A phenylalanine on a loop of the target, a nuclear transport factor 2 family protein, marked one side of the site examined here. Charged residues shared that loop, and a helix and a strand formed the other side. The binder was a nanobody (VHH).

Target sequence: MIDTQEGFHKYLHDFNSGNFYDFVPKYYAEDAIFEKTGYTIHGAQNLADHFSQVLSAVVKEEITLIHYIKKDNLVAVELQIELIAIKDGFYIKDRKKGEKEIFYDTGFYNIENNKIVHARVYRRFTDRDTIDLAKMYGKE

Starting nanobody sequence: QVQLVESGGGLVQPGRSLRLSCAASGYFFQFNRFAWYRQAPGKQRELVASINPLGDTKYADSVKGRFTISRDNGKNTVYLQMNSLKPEDTAVYYCNVEALDYWGQGTQVTVSS

In silico complex, binder last:
């Protein structure tokens, strides 16, 4: 489970496999809340639909753990997200196939009964002058 | 699963208006780009209009100024307002979620005297 750093690496590995209808119930409570800039997703089924029908429909993401902190039932992480558009379409903005973008996310995960019950994700957009945190601090 | 149901087609005289609707089911509506396509007999399916989640629109040159695409996230519905209809607009009109390659069954629009 994600209450250890090794467990979070497995979480990211499973996420990166793209099998979201198996992934989400494995890690998230049925009534989990997922918050991100501009929207909130209520429930594991809606979250699996979102990853499958919104995110992976247009882009492929490779997520790297930069920092991991845990206190009690709270996990906080810093992530690098490298995304590549796998087709023309809309994800956050209109994209052409092959477009790449890097984000840095901070996430807070509350855990109850070995499941994520509440996730809050904050996104930092990058530009050409941004330091590559995965190269500097990430573990490969 | 994703389902798209078009409605609002029919037979109308030139110069009249029709409003097409595309009702969508599933958890994807507010996050995806939608498009209307049309296909006349013996012709290739062509893009008519598209709208992204930010409200940005694109139109085929043949319909600019006459057709308006819009969306209502509260009703999970995309609309195509078709004004000043011409015989050349006669076609089956299809709603499409571009990223998912999902298509409705289509609705017939016939413009004739």
């Amino acid at each position: 489970m994600i209450d250890t750093q090794e467990g979070f690496h497995k979480y990211l590995h499973d996420f990166n496999s793209g099998n979201f209808y198996d992934f989400v119930p494995k890690y998230y409570a049925e009534d989990a809340i997922f918050e991100k800039t501009g929207y909130t997703i209520h429930g594991a089924q809606n979250l699996a639909d979102h990853f499958s029908q919104v995110l992976s429909a247009v882009v492929k993401e490779e997520i790297t753990l930069i920092h991991y902190i845990k206190k009690d039932n709270l996990v906080a992480v810093e992530l690098q997200i490298e995304l590549i558009a796998i087709k023309d379409g809309f994800y956050i903005k209109d994209r052409k196939k092959g477009e790449k973008e890097i984000f840095y996310d901070t996430g807070f995960y509350n855990i109850e009964n070995n499941k994520i019950v509440h996730a809050r994700v904050y996104r930092r957009f990058t530009d050409r002058d941004t330091i590559d945190l995965a190269k500097m601090y990430g573990k490969e | 699963q994703v389902q798209l149901v078009e409605s609002g087609g029919g037979l109308v005289q030139p110069g009249r208006s029709l409003r097409l609707s595309c009702a969508a089911s599933g958890y994807f509506f507010q996050f995806n780009r939608f498009a209307w396509y049309r296909q006349a007999p013996g012709k290739q399916r062509e893009l008519v209009a598209s709208i992204n989640p930010l409200g940005d629109t694109k139109y085929a040159d043949s319909v600019k100024g006459r057709f308006t695409i819009s969306r209502d996230n509260g009703k999970n519905t995309v609309y195509l307002q078709m004004n000043s209809l011409k015989p050349e607009d006669t076609a089956v009109y299809y709603c499409n979620v571009e990223a998912l390659d999902y298509w409705g069954q289509g609705t017939q629009v016939t413009v004739s005297s």

Residues were numbered sequentially along each chain, without an antibody numbering scheme. All structures and effects on binding were computed, so they are presumably reasonable estimates but were never measured.

Initially, the binder's CDR1 lay against the helix and strand and reached target D94 through R33. CDR2 covered target F90, and CDR3 touched target Q53, A57 and K87. Each variant was compared with the parent sequence, meaning the best design up to that point.

The variant combining Y27S in CDR1 with P53M in CDR2 showed a large predicted loss of affinity. Binder Y27 had packed against target I41, N46 and H50, and P53 against target F90. The variant could not be placed reliably. Losing either the aromatic surface or the rigid proline might have been responsible.

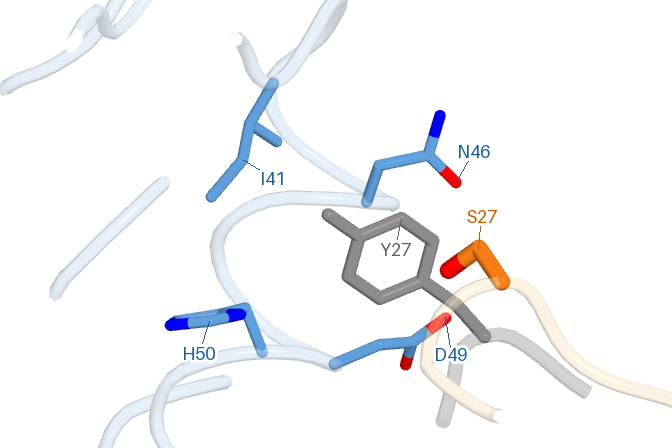
Y27S overlaid on the parent pose near target I41, N46, D49 and H50, with the old side chain gray, the new one orange and target residues blue. Dashes in these pictures mark polar contacts in a single prediction; only those that persist from model to model count as bonds in the text.

With R33K in CDR1 and L100W in CDR3, predicted affinity decreased. Binder R33 had formed a salt bridge with target D94, while L100 rested on target Q53 and A57. No dependable pose emerged. Lysine retains the charge and tryptophan adds considerable bulk, so crowding was plausible, although the changes were not separated.

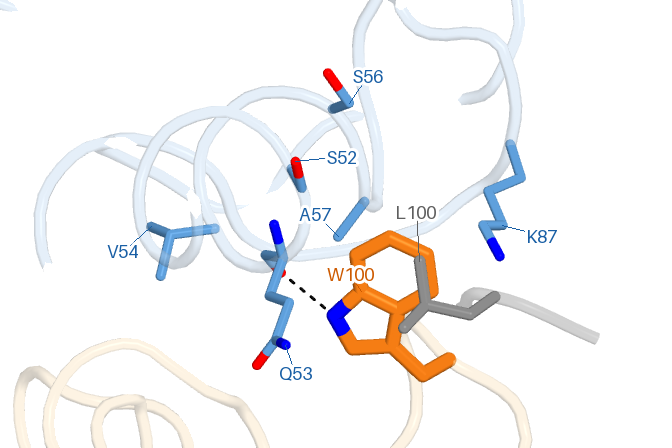
L100W near target Q53, V54, A57 and K87.

R33H, paired with L54A in CDR2, underperformed badly in silico and left the binding geometry uncertain. Histidine is shorter than arginine and mostly neutral, making it a poor partner for target D94. Alanine offers little of the surface that binder L54 had laid against target F90. Both changes could have weakened the hold on this loop.

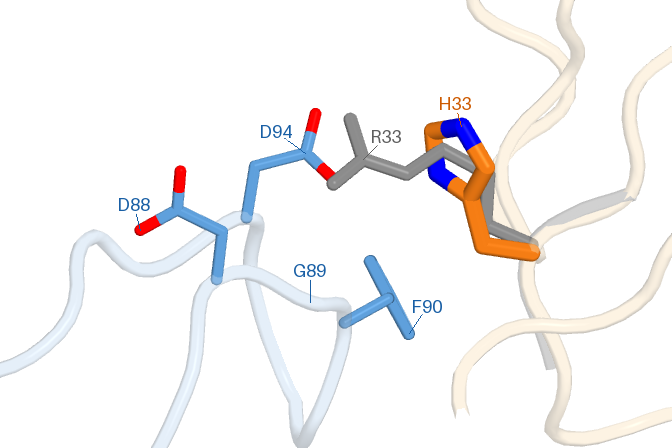
R33H overlaid on the parent pose near target D88, G89, F90 and D94.

The adjacent CDR2 changes N52F and P53R were predicted to make binding much worse. Both original residues had packed on target F90, and N52 had also touched and hydrogen-bonded to target D94. Phenylalanine cannot supply that bond, and the larger side chains may not have fitted, but no reliable pose was available to check this.

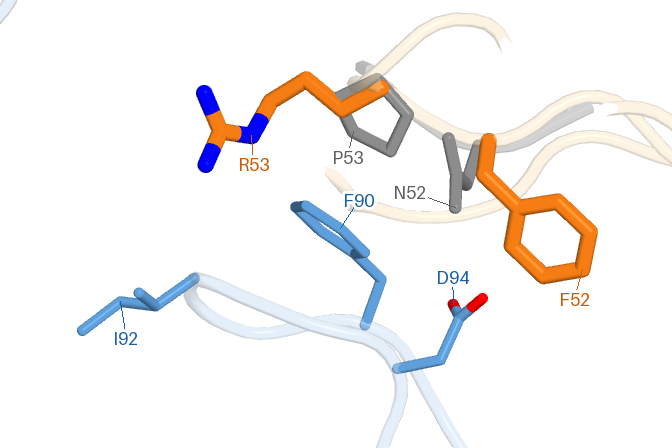
N52F and P53R overlaid on the parent pose near target F90, I92 and D94.

Combining Y27F with R33K produced a predicted loss. Binder F27 gave up the tyrosine's packing and only grazed target Q53, while neighbouring F28 settled against target N46, D49 and H50. K33 kept the salt bridge to target D94 and touched F90. Elsewhere, binder N52 lost its packing on target D94, and L100 left target A57. Two conservative changes thus appeared to shift all three binder loops.

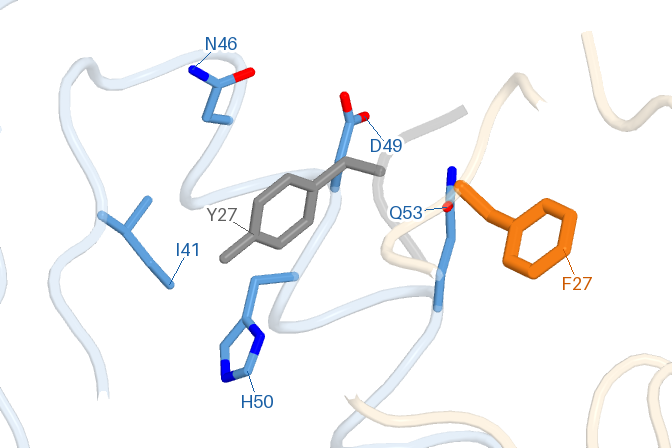
Y27F near target I41, N46, D49, H50 and Q53.

The variant carrying L54D and, in CDR3, A99V was predicted to bind worse, and its placement was unresolved. Aspartate put a charge where leucine had packed on target F90, close to the acidic target D94. Binder A99 had made a backbone hydrogen bond to target K87, which a branched valine might have disturbed.

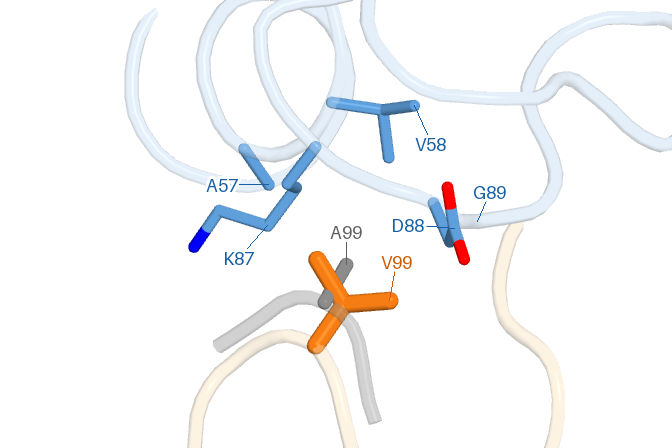
A99V near target A57, V58, K87, D88 and G89.

F28P alone, in CDR1, decreased predicted affinity. Binder F28 had only brushed target Q53 and V54, so lost contact hardly explained the result. No trustworthy pose was obtained. Proline restricts the backbone and lacks an amide hydrogen, and it may have distorted the loop.

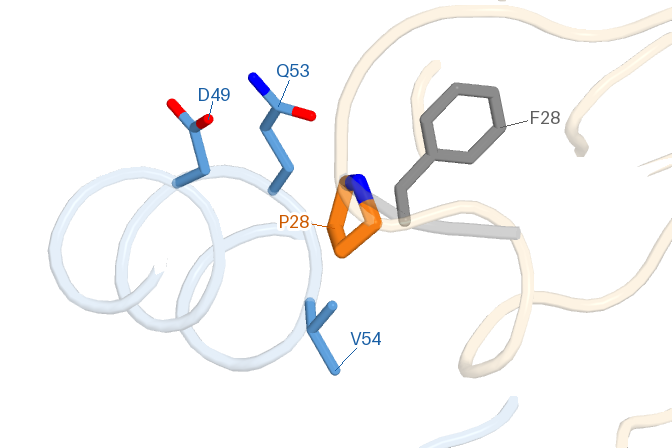
F28P overlaid on the parent pose near target D49, Q53 and V54.

The CDR3 pair E98D and Y102A outperformed the parent sequence in silico. Neither original residue had touched the target consistently. Binder D98 now lightly contacted target K87, D88 and G89, while A102 stayed clear. Binder Y27 left target I41, gaining a hydrogen bond to H50 and packing on V54. Binder R33 gained target G89, D56 moved away from the like charge of target D94, and L100 lost target A57. The benefit, assignable to neither change alone, seemed to come from a reseated interface. Both were carried forward.

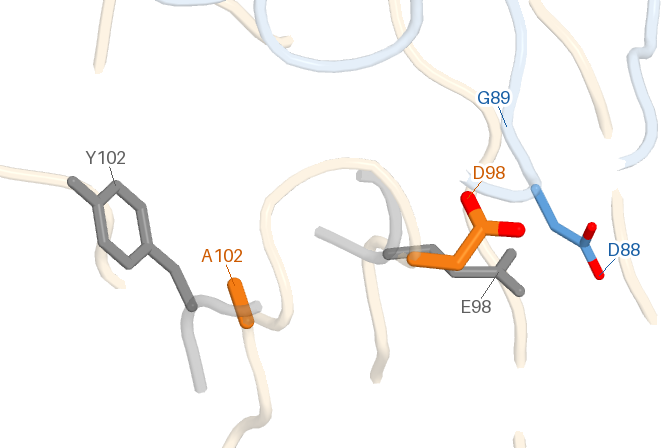
E98D and Y102A with target D88 and G89.

A large predicted loss followed F31K in CDR1 together with D98H. Binder F31 had packed against target Y39, H50 and V54, a largely aromatic and nonpolar patch that would be expected to accommodate a charge poorly. D98 had made only light contact. This made F31K the likelier cause, although the variant had no reliable pose and neither change was isolated.

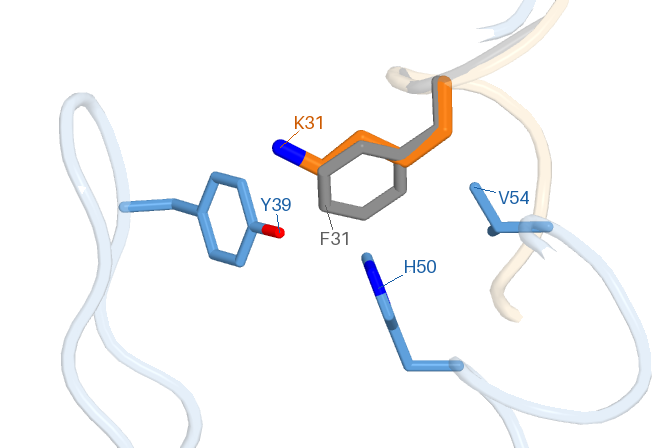
F31K overlaid on the parent pose near target Y39, H50 and V54.

Y27D by itself sharply decreased predicted affinity and gave no credible placement. In this parent sequence, binder Y27 packed on target D49, H50 and V54 and hydrogen-bonded to H50. Aspartate would have removed the ring from those contacts and probably brought a negative charge near target D49.

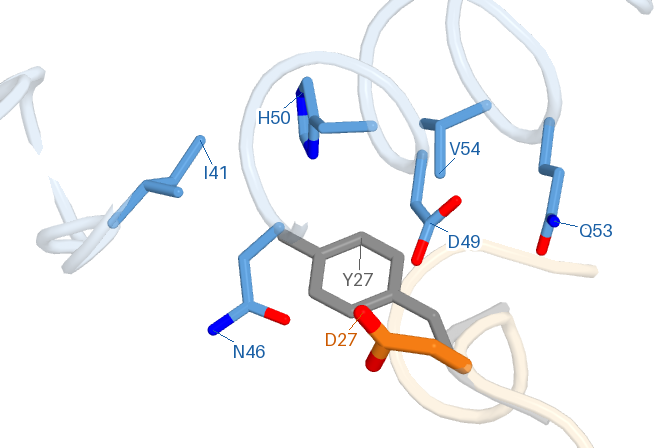
Y27D overlaid on the parent pose near target I41, N46, D49, H50, Q53 and V54.

The single CDR1 change N32L yielded a predicted gain. Binder N32 had grazed target Q53, and L32 made no persistent contact, so the effect was presumably indirect, perhaps through loop shape. Binder F28 gained packing on target D49 and Q53. Meanwhile, Y27 moved to target N46, giving up D49 and H50 along with the hydrogen bond. L32 entered the parent sequence.

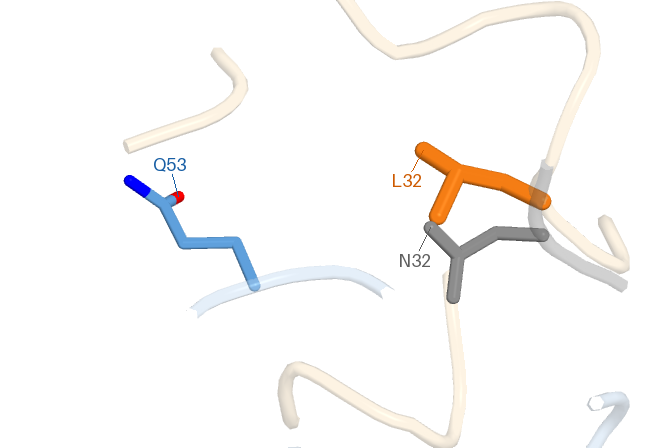
N32L near target Q53.

Y27M with N52R was predicted to bind far worse, and no pose could be assigned with confidence. Binder Y27 had by then packed only on target N46, whereas N52 still lay on target F90 and hydrogen-bonded to D94. Arginine complements that aspartate in charge, but may have been too long for the space and too close to binder R33.

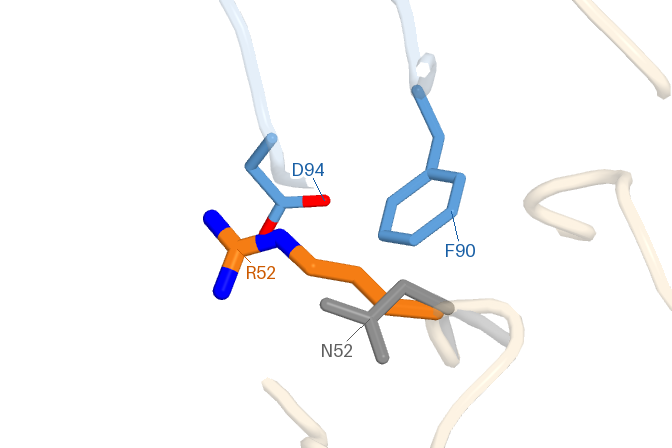
N52R overlaid on the parent pose near target F90 and D94.

Predicted affinity fell steeply with P53G and D98E, the latter restoring the starting residue. Binder G53 scarcely reached target F90, on which proline had packed, and E98 lost the light contacts with target K87, D88 and G89. Binder R33 lost its packing on target G89 and D94. Binder Y27 gained packing on target I41 and a hydrogen bond to the T40 backbone, which apparently did not offset the looser grip on the target loop.

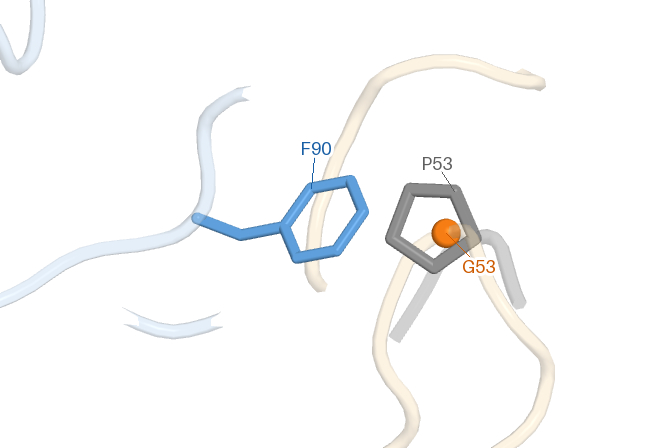
P53G beside target F90.

Y27D, repeated in the parent sequence containing L32, left predicted affinity essentially unchanged and was not retained. Binder Y27 had packed on target N46, which D27 touched only faintly. The contrast with the earlier Y27D variant suggested that the tyrosine mattered less once it had left target D49 and H50 and binder F28 had settled on the helix.

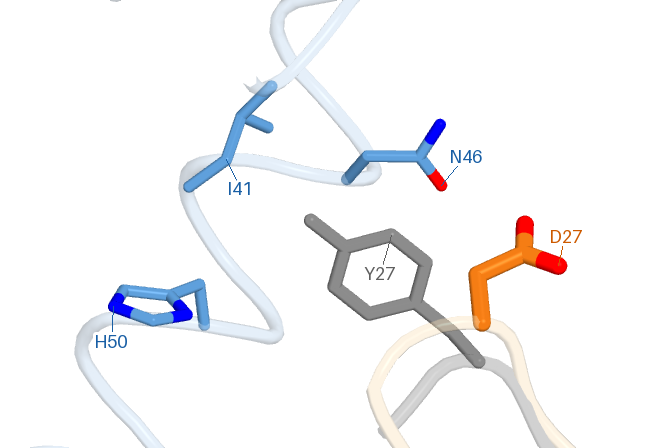
Y27D near target I41, N46 and H50.

P53Y alone caused a large predicted loss. Binder P53 had packed on target F90, and the variant could not be positioned reliably. Although tyrosine can stack with phenylalanine, the compact proline probably fitted the space better or held CDR2 in a suitable shape.

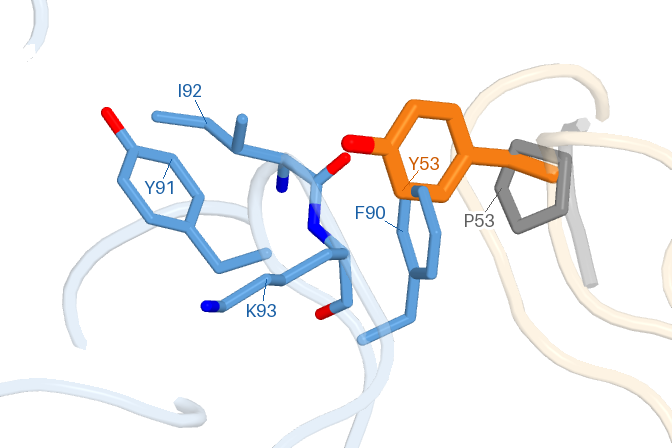
P53Y overlaid on the parent pose near target F90, Y91, I92 and K93.

With F28I and A99S, predicted affinity increased. Binder I28 packed on target D49, Q53 and V54, as phenylalanine had, and S99 preserved the backbone hydrogen bond to target K87. Binder Y27 regained packing on target I41. The nearly unchanged contacts did little to explain the gain or apportion it between the changes. Both were kept.

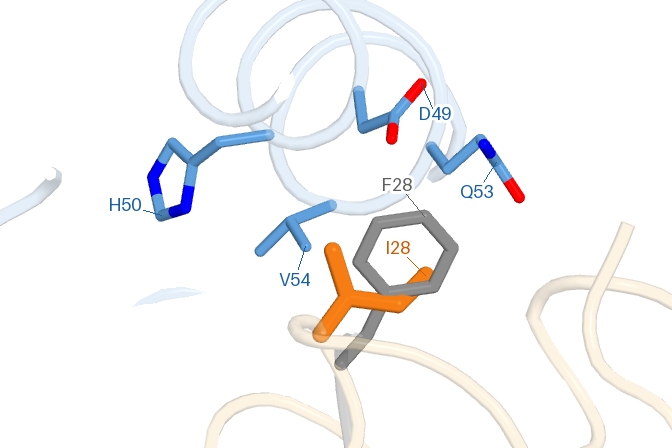
F28I near target D49, H50, Q53 and V54.

G55D in CDR2 was about neutral in silico. Neither glycine nor aspartate made lasting contact with the target, consistent with a position outside the interface. The parent sequence stayed as it was.

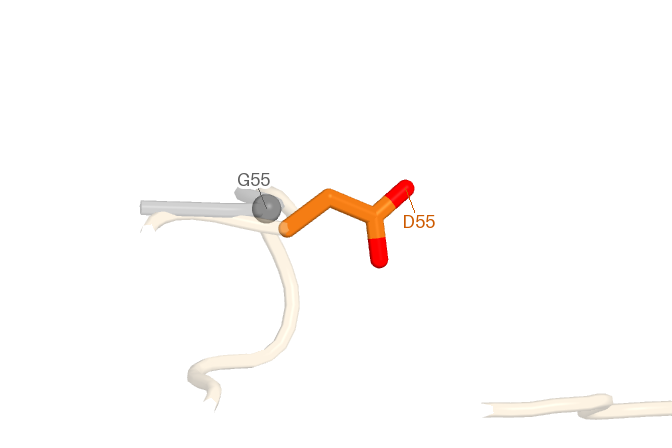
G55D, with no target residue close enough to be drawn.

The best design overall carried F28I, N32L, E98D, A99S and Y102A. It had a confidently modelled interface and was predicted to bind far better than the starting nanobody.

Final nanobody sequence: QVQLVESGGGLVQPGRSLRLSCAASGYIFQFLRFAWYRQAPGKQRELVASINPLGDTKYADSVKGRFTISRDNGKNTVYLQMNSLKPEDTAVYYCNVDSLDAWGQGTQVTVSS

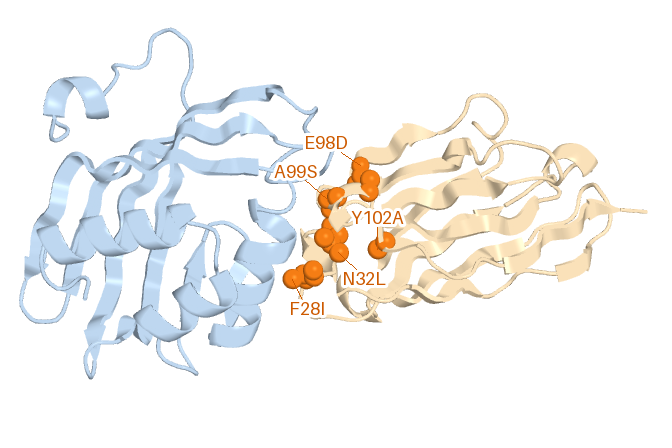
The final complex, with the target pale blue, the binder pale orange and side chains that differ from the start shown as orange spheres.

The predictions favored compact packing around target F90, supplied by binder N52, P53 and L54, and a salt bridge and hydrogen bond to target D94 from R33 and N52. Every variant altering these positions underperformed, although only P53 was changed alone. Binder D56 again lay near target D94 in the final model, an unresolved pairing of like charges. On the other side, the predictions favored an aromatic binder F31 against target Y39, H50 and V54, and a nonpolar residue such as isoleucine at position 28 along the helix. Binder L100 covered target Q53, and the small S99 accompanied a backbone bond to target K87. The need for binder Y27 depended on its surroundings, while L32 and the D98 and A102 pair seemed to help indirectly. The predictions argued against proline at binder position 28 and tyrosine at 53 and, less directly, against bulk at 52 or 100 and charge at 31 or 54.